Side-chain replacements in a minibinder against sorting nexin-3

The target was sorting nexin-3 from Schizosaccharomyces pombe.

Target sequence: MDKLSRPEIRQQTTQQMYDVPENILEIDVINPQTHGIGRNMFTTYEIVCRTNMPYFRLHNSSVRRRYSEFEKFHDMLERESGRVSIPPLPGKIFTQRFRDDVIEERRQGLENFLRLVAGHPLIQTHSRVLSSFLQSPEFKPTP

Starting binder sequence: SELARRLRALYARFEREFPGRWEVGSAKKEMLGILYGNYSDEERAELILELMENMEEWMEDNQ

Folding the sequences together gives this model.
Amino acid sequence: MDKLSRPEIRQQTTQQMYDVPENILEIDVINPQTHGIGRNMFTTYEIVCRTNMPYFRLHNSSVRRRYSEFEKFHDMLERESGRVSIPPLPGKIFTQRFRDDVIEERRQGLENFLRLVAGHPLIQTHSRVLSSFLQSPEFKPTP
Amino acid sequence: SELARRLRALYARFEREFPGRWEVGSAKKEMLGILYGNYSDEERAELILELMENMEEWMEDNQ
């Protein structure tokens, strides 16, 4: 008989008592890759999404996007979100775009941007483009 | 210099054609850093040319 073996049962948290599933939204921007040559060079970033939330089509996904696609996505979010302020993208970089430190700084900024918008309740519920941008193999914004 | 004048003229066009865009602010920050930063004349010229080319590319892609 171990009367001392149960002190933590007396201190159950409300979360444990109700057994509520935790919402999961994990977004990572990783694996930058540079493509093309000369004037056609550009960098793509891998967007990895893992979620159990109903606003997203897939529970697990990985797609690649370039910065100009983020620009178009940002424009579309602003058009859709009349009363919600959309956070800015990391600043556009015009020179030295393929240095490792420049690419890494942009990667972190894009990751932060996506976490803010994808985690925003009003954007999740109202955006027509959020799930597509995060998860569709091709992002083809309409005018 | 002549390159600096051309850069300022291109930036003025960029701001005029795309008012309020975040990219205009980014281009302004880079332009000022290049023009007034501690670069050799050759380095500055190379950076001016790169900035101008990439601003023009962005404007063409976003018409």
């Amino acid at each position: 008989m171990d009367k001392l073996s149960r002190p933590e049962i007396r201190q159950q948290t409300t979360q444990q008592m109700y057994d509520v599933p935790e919402n999961i939204l994990e977004i990572d921007v990783i694996n930058p890759q540079t493509h093309g040559i000369g004037r056609n060079m550009f960098t793509t970033y891998e967007i990895v999404c893992r979620t159990n939330m109903p606003y997203f089509r897939l529970h697990n996904s990985s797609v690649r996007r370039r910065y100009s696609e983020f620009e178009k996505f940002h424009d579309m979010l602003e058009r859709e979100s009349g009363r919600v302020s959309i956070p800015p993208l990391p600043g556009k970089i015009f020179t030295q775009r393929f240095r490792d430190d420049v690419i890494e700084e942009r990667r972190q900024g894009l990751e932060n941007f996506l976490r803010l918008v994808a985690g925003h309740p009003l954007i999740q519920t109202h955006s027509r483009v959020l799930s597509s941008f995060l998860q569709s193999p091709e992002f083809k914004p309409t005018p | 210099s002549e390159l600096a004048r051309r850069l300022r003229a291109l930036y003025a066009r960029f701001e005029r054609e795309f008012p309020g865009r975040w990219e205009v602010g980014s281009a302004k920050k880079e332009m000022l850093g290049i023009l007034y930063g501690n670069y050799s004349d050759e380095e500055r010229a190379e950076l001016i040319l790169e900035l101008m080319e990439n601003m023009e590319e962005w404007m063409e892609d976003n018409q």

All structures and changes in binding were predicted by a computational model, and none was measured.

The first trial made the replacement N54E in the binder's third helix, where Asn54 lay against target Phe94 and hydrogen-bonded to its backbone. Predicted recognition of the target was essentially intact, and the starting design remained the parent sequence, the best so far. Glu54 still touched Phe94 but exchanged the hydrogen bond for a salt bridge to target Arg97, perhaps an even trade.

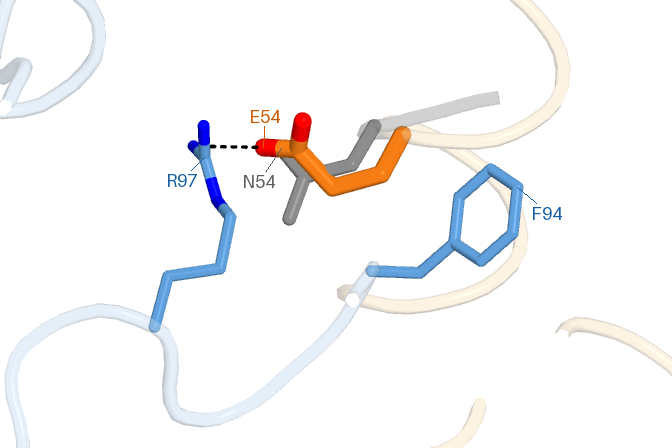
N54E beside Phe94 and Arg97, with the old side chain in gray, the new one in orange and target residues in blue. Throughout, dashed lines are the polar contacts of just the one model drawn; some don't hold up in repeat predictions, and the text doesn't count them.

The second trial, E53F, replaced the neighboring Glu53, which formed a salt bridge with target Arg39. The complex was predicted to form slightly more readily, and the variant became the parent sequence. Phe53 rested against Arg39, suggesting that an aromatic face suited this arginine at least as well as an opposite charge.

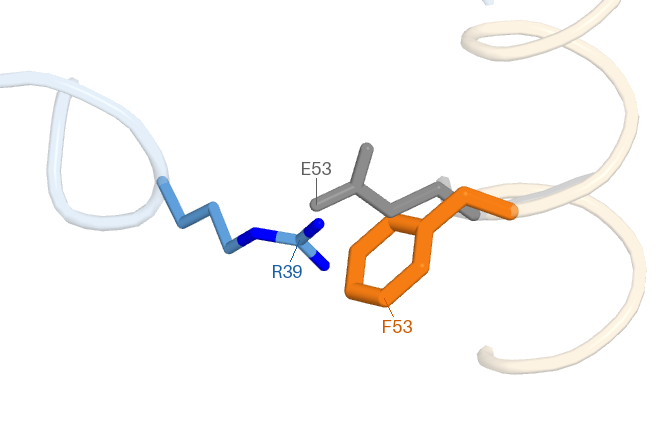
E53F beside target Arg39.

The third trial combined E23V and E30W in the second helix. Binder Glu23 touched target Lys92, while Glu30 lay against target Phe94 and hydrogen-bonded to its backbone and to both the backbone and side chain of Thr95. The pair made for a far worse predicted binder and was discarded. No reliable binding arrangement emerged. Tryptophan probably could not reproduce the glutamate's hydrogen bonds, although Val23 may have contributed.

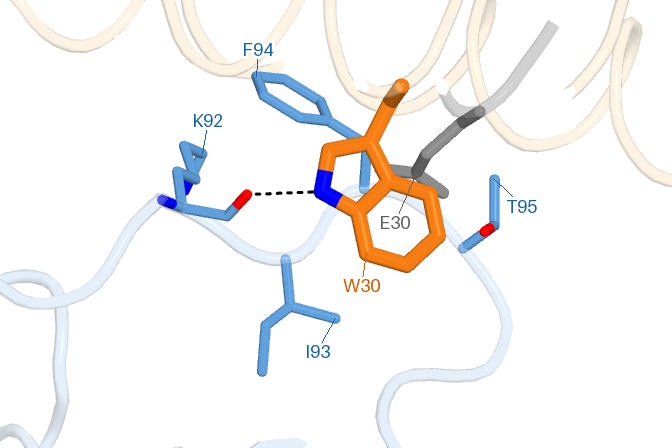
E30W with target Lys92, Ile93, Phe94 and Thr95.

The fourth trial, E30L, changed only the glutamate that held target Phe94 and Thr95. Of the two designs, the parent sequence was by far the better predicted binder. The variant could not be placed with confidence. Leucine's side chain accepts no hydrogen bonds, so the result suggested that a hydrophobic group could not substitute for those of Glu30.

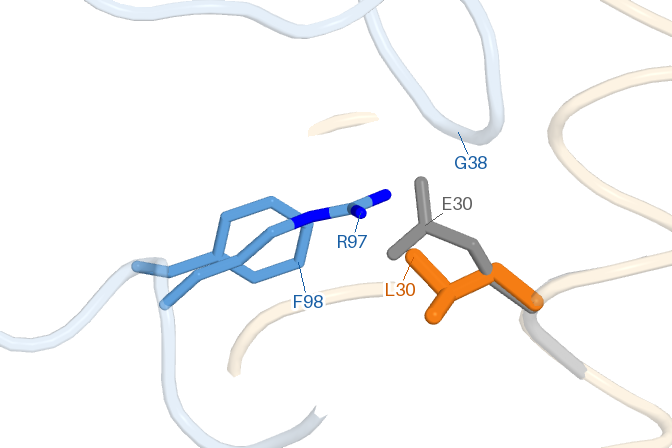
E30L with target Gly38, Arg97 and Phe98, the parent binder overlaid on the variant's pose.

The fifth trial joined E30D to L47A and E50M. In the binder's third helix, Leu47 touched target Gln96, and Glu50 touched Thr95 and hydrogen-bonded to the Gln96 backbone. Computed recognition was far poorer, and the parent sequence stood. The new contacts were uncertain. Aspartate kept the charge but may have lacked the reach, though its effect could not be separated from the other two.

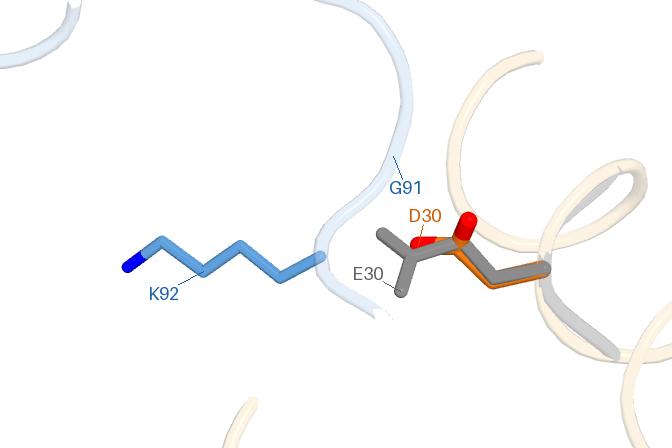
E30D with target Gly91 and Lys92, the parent binder overlaid on the variant's pose.

The sixth trial paired E23Q with M55I. Binder Glu23 adjoined target Lys92, and Met55, in the third helix, adjoined target Phe94. Upon these replacements, the complex was predicted to form far more readily, and both entered the parent sequence. Gln23 and Ile55 kept those contacts. Binder Gln23 and Trp58 gained hydrogen bonds to target Glu71, and binder Arg21 gained a salt bridge to target Asp75. Removing a negative charge near this acidic helix plausibly helped, but neither replacement was tested alone.

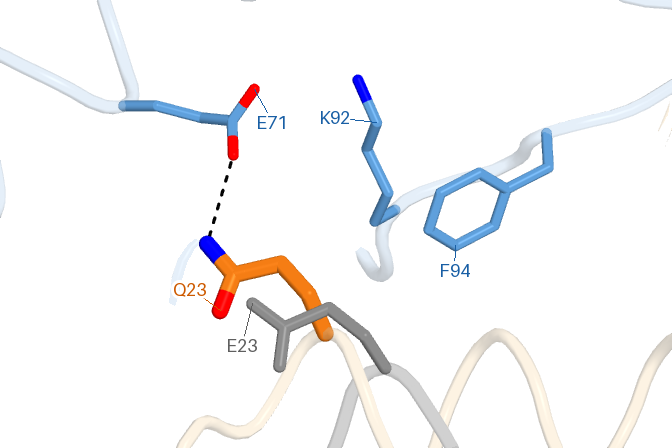
E23Q with target Glu71, Lys92 and Phe94.

The seventh trial introduced W22F, S26D and E50S. In the binder's second helix, Trp22 lay against target Tyr67, Leu89, Gly91 and Lys92, and Ser26 touched Lys92; Glu50 engaged target Thr95 and Gln96. The combination made for a far worse modelled binder and was dropped. Its position on the target was unresolved. Smaller side chains at positions 22 and 50 may have cost useful contact, but no single cause could be assigned.

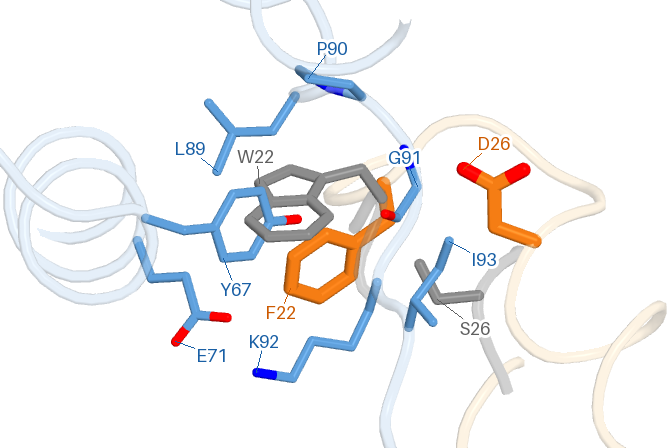
W22F and S26D with target Tyr67, Glu71 and Leu89 through Ile93, the parent binder overlaid on the variant's pose.

The eighth trial made Q23H and E50Q, altering the binder residues that hydrogen-bonded to target Glu71 and the Gln96 backbone, respectively. Of the two designs, the better predicted binder was the parent sequence. Gln50 preserved the glutamate's contacts, whereas His23 left Glu71 and Lys92 for target Ile93. Binder Trp22 shifted from target Gly91 and Lys92 toward His74, Pro88 and Ile93, and the salt bridge to Asp75 disappeared. This pointed tentatively to position 23.

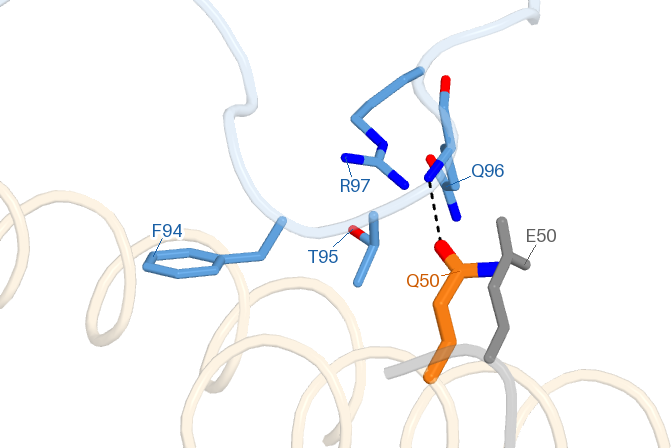
E50Q with target Phe94 through Arg97.

The ninth trial, E30F with L47H, put rings where binder Glu30 had met target Phe94 and Thr95 and Leu47 had met Gln96. Predicted recognition was far poorer, and neither replacement was kept. No dependable contacts could be read, but the result agreed with a need for the hydrogen bonds of Glu30.

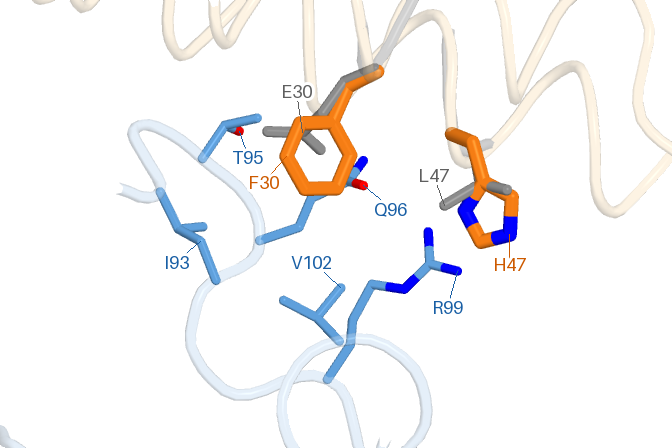
E30F and L47H with target Ile93, Thr95, Gln96, Arg99 and Val102, the parent binder overlaid on the variant's pose.

The tenth trial comprised R21K, Q23K and S26K. Arg21, in a binder loop, paired with target Asp75, Gln23 bonded to target Glu71, and Ser26 touched target Lys92. The complex was expected to form less readily, so the parent sequence was retained. Lys23 formed a salt bridge with Glu71, and Lys26 bonded to the backbone of target Leu89 and Gly91. However, Lys21 found no lasting partner, binder Trp58 lost Glu71, and Trp22 again left Gly91 and Lys92. The new interactions apparently did not repay those lost.

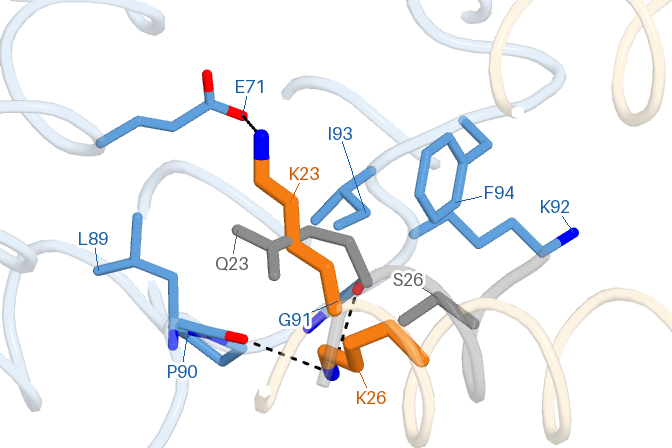
S26K and Q23K with target Glu71 and Leu89 through Phe94.

The eleventh trial combined R21N and L47H, at the binder's contacts with target Asp75 and Gln96. These made for a far worse predicted binder and were not carried forward. The model gave no trustworthy arrangement. Neutral asparagine could not keep the salt bridge, but His47, shared with the ninth trial, may also have been responsible.

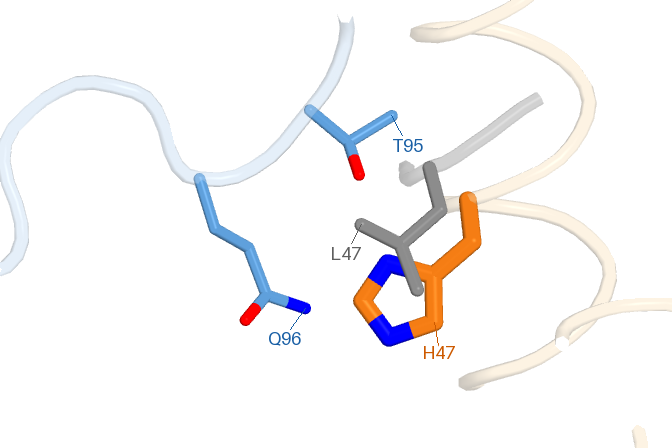
L47H with target Thr95 and Gln96.

The twelfth trial made W22L, E30I and E50F, at binder residues that together contacted target Tyr67 and much of the loop from Leu89 to Gln96. Between variant and parent sequence, the computation strongly favored the parent. The variant's placement was uncertain. Loss of Glu30 may have sufficed, as the fourth trial suggested.

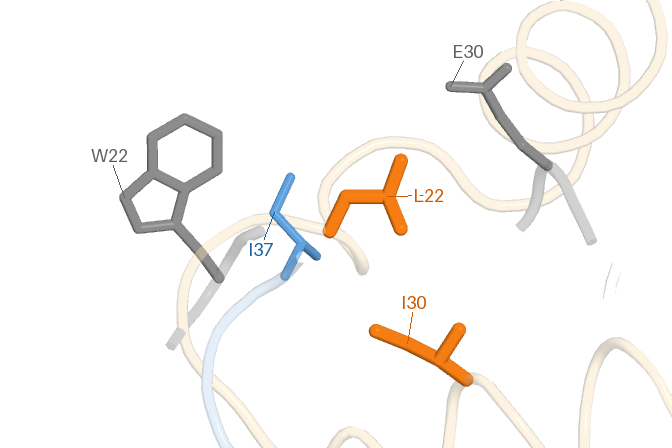
W22L and E30I with target Ile37, the parent binder overlaid on the variant's pose.

The thirteenth trial introduced W22E, L47R and I55L. Binder Trp22 covered target Tyr67, Leu89, Gly91 and Lys92, while Leu47 and Ile55 touched target Gln96 and Phe94, respectively. Modelled recognition was poorer, and the variant was set aside. Glu22 only grazed Gly91 and Lys92. Arg47 hydrogen-bonded to Gln96, Leu55 stayed against Phe94, and binder Asn62 bonded to target Lys72, so the missing tryptophan surface seemed the likeliest cause.

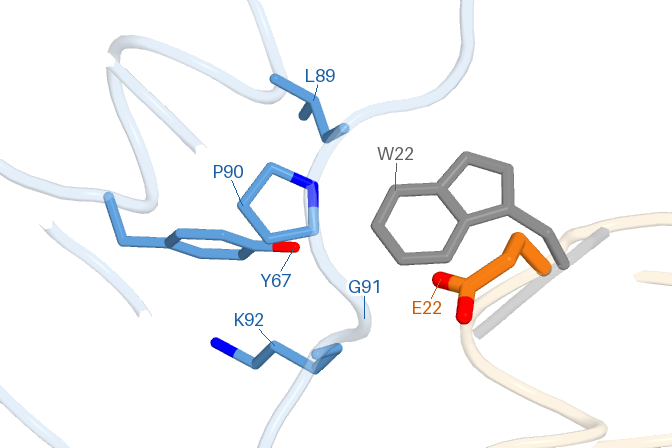
W22E with target Tyr67 and Leu89 through Lys92.

The fourteenth trial combined R6Q, S26D and D41P. Binder Ser26 touched target Lys92, whereas Arg6 and Asp41, in the first and third helices, had no persistent target contact. The complex was predicted to form far more readily, and the variant became the parent sequence. Asp26 lay against target Gly91 and hydrogen-bonded to the Lys92 backbone. Binder Trp58 gained contact with Lys92, while binder Phe14 left target Phe94. A short carboxylate may have suited this stretch of backbone, but Gln6 and Pro41, though still without regular contacts, could have acted indirectly. S26D had also appeared in the seventh trial, whose loss therefore probably involved the accompanying replacements.

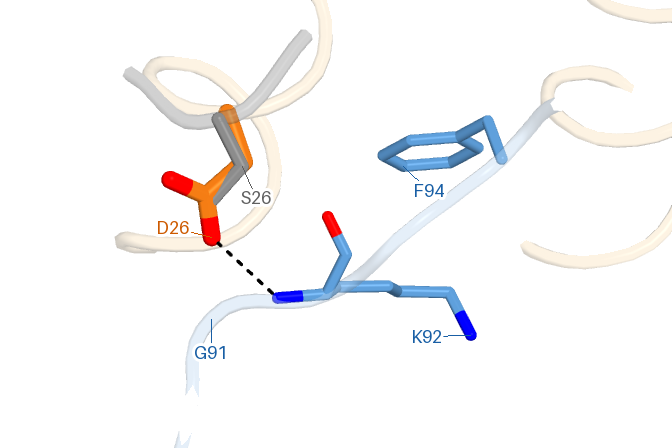
S26D with target Gly91, Lys92 and Phe94.

The fifteenth trial, N54G, removed the binder side chain that lay against target Phe94 and bonded to its backbone. It made for an essentially unchanged predicted binder, and the parent sequence was kept. Gly54 scarcely reached Phe94, and small packing gains and losses appeared elsewhere. Together with N54E, this suggested that the hydrogen bond was dispensable.

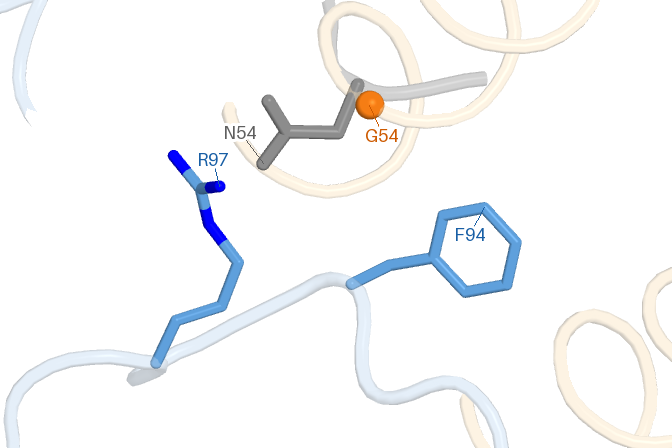
N54G with target Phe94 and Arg97.

The best design overall came from the fourteenth trial and carried R6Q, E23Q, S26D, D41P, E53F and M55I. It was predicted to bind far better than the starting design, with a confidently modelled interface.

Final binder sequence: SELARQLRALYARFEREFPGRWQVGDAKKEMLGILYGNYSPEERAELILELMFNIEEWMEDNQ

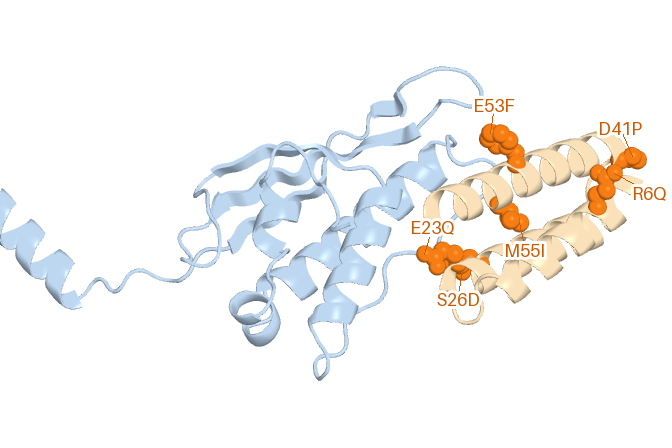
The final complex, with the target in pale blue, the binder in pale orange and side chains that differ from the start as orange spheres.

Taken together, the predictions favored a binder that hydrogen-bonded to the backbone of the target loop from Lys92 to Gln96, through Asp26, Glu30 and Glu50, and surrounded target Phe94 with the hydrophobic Ala27, Leu51 and Ile55. The evidence was firmest for glutamate at position 30, since every variant lacking it fared far worse. Beside the target's acidic Glu71 and Asp75, the favored designs offered a positive Arg21 and the neutral hydrogen-bond donors Gln23 and Trp58. They also kept the large aromatic Trp22 against target Tyr67 and Leu89, and Leu47 against target Gln96. Phenylalanine was slightly preferred at binder position 53, and position 54 tolerated both replacements tried.

The predictions argued against replacing Glu30 and, less certainly because the changes came in groups, against shrinking Trp22, placing histidine at 23 or 47, or filling positions 21, 23 and 26 with lysine.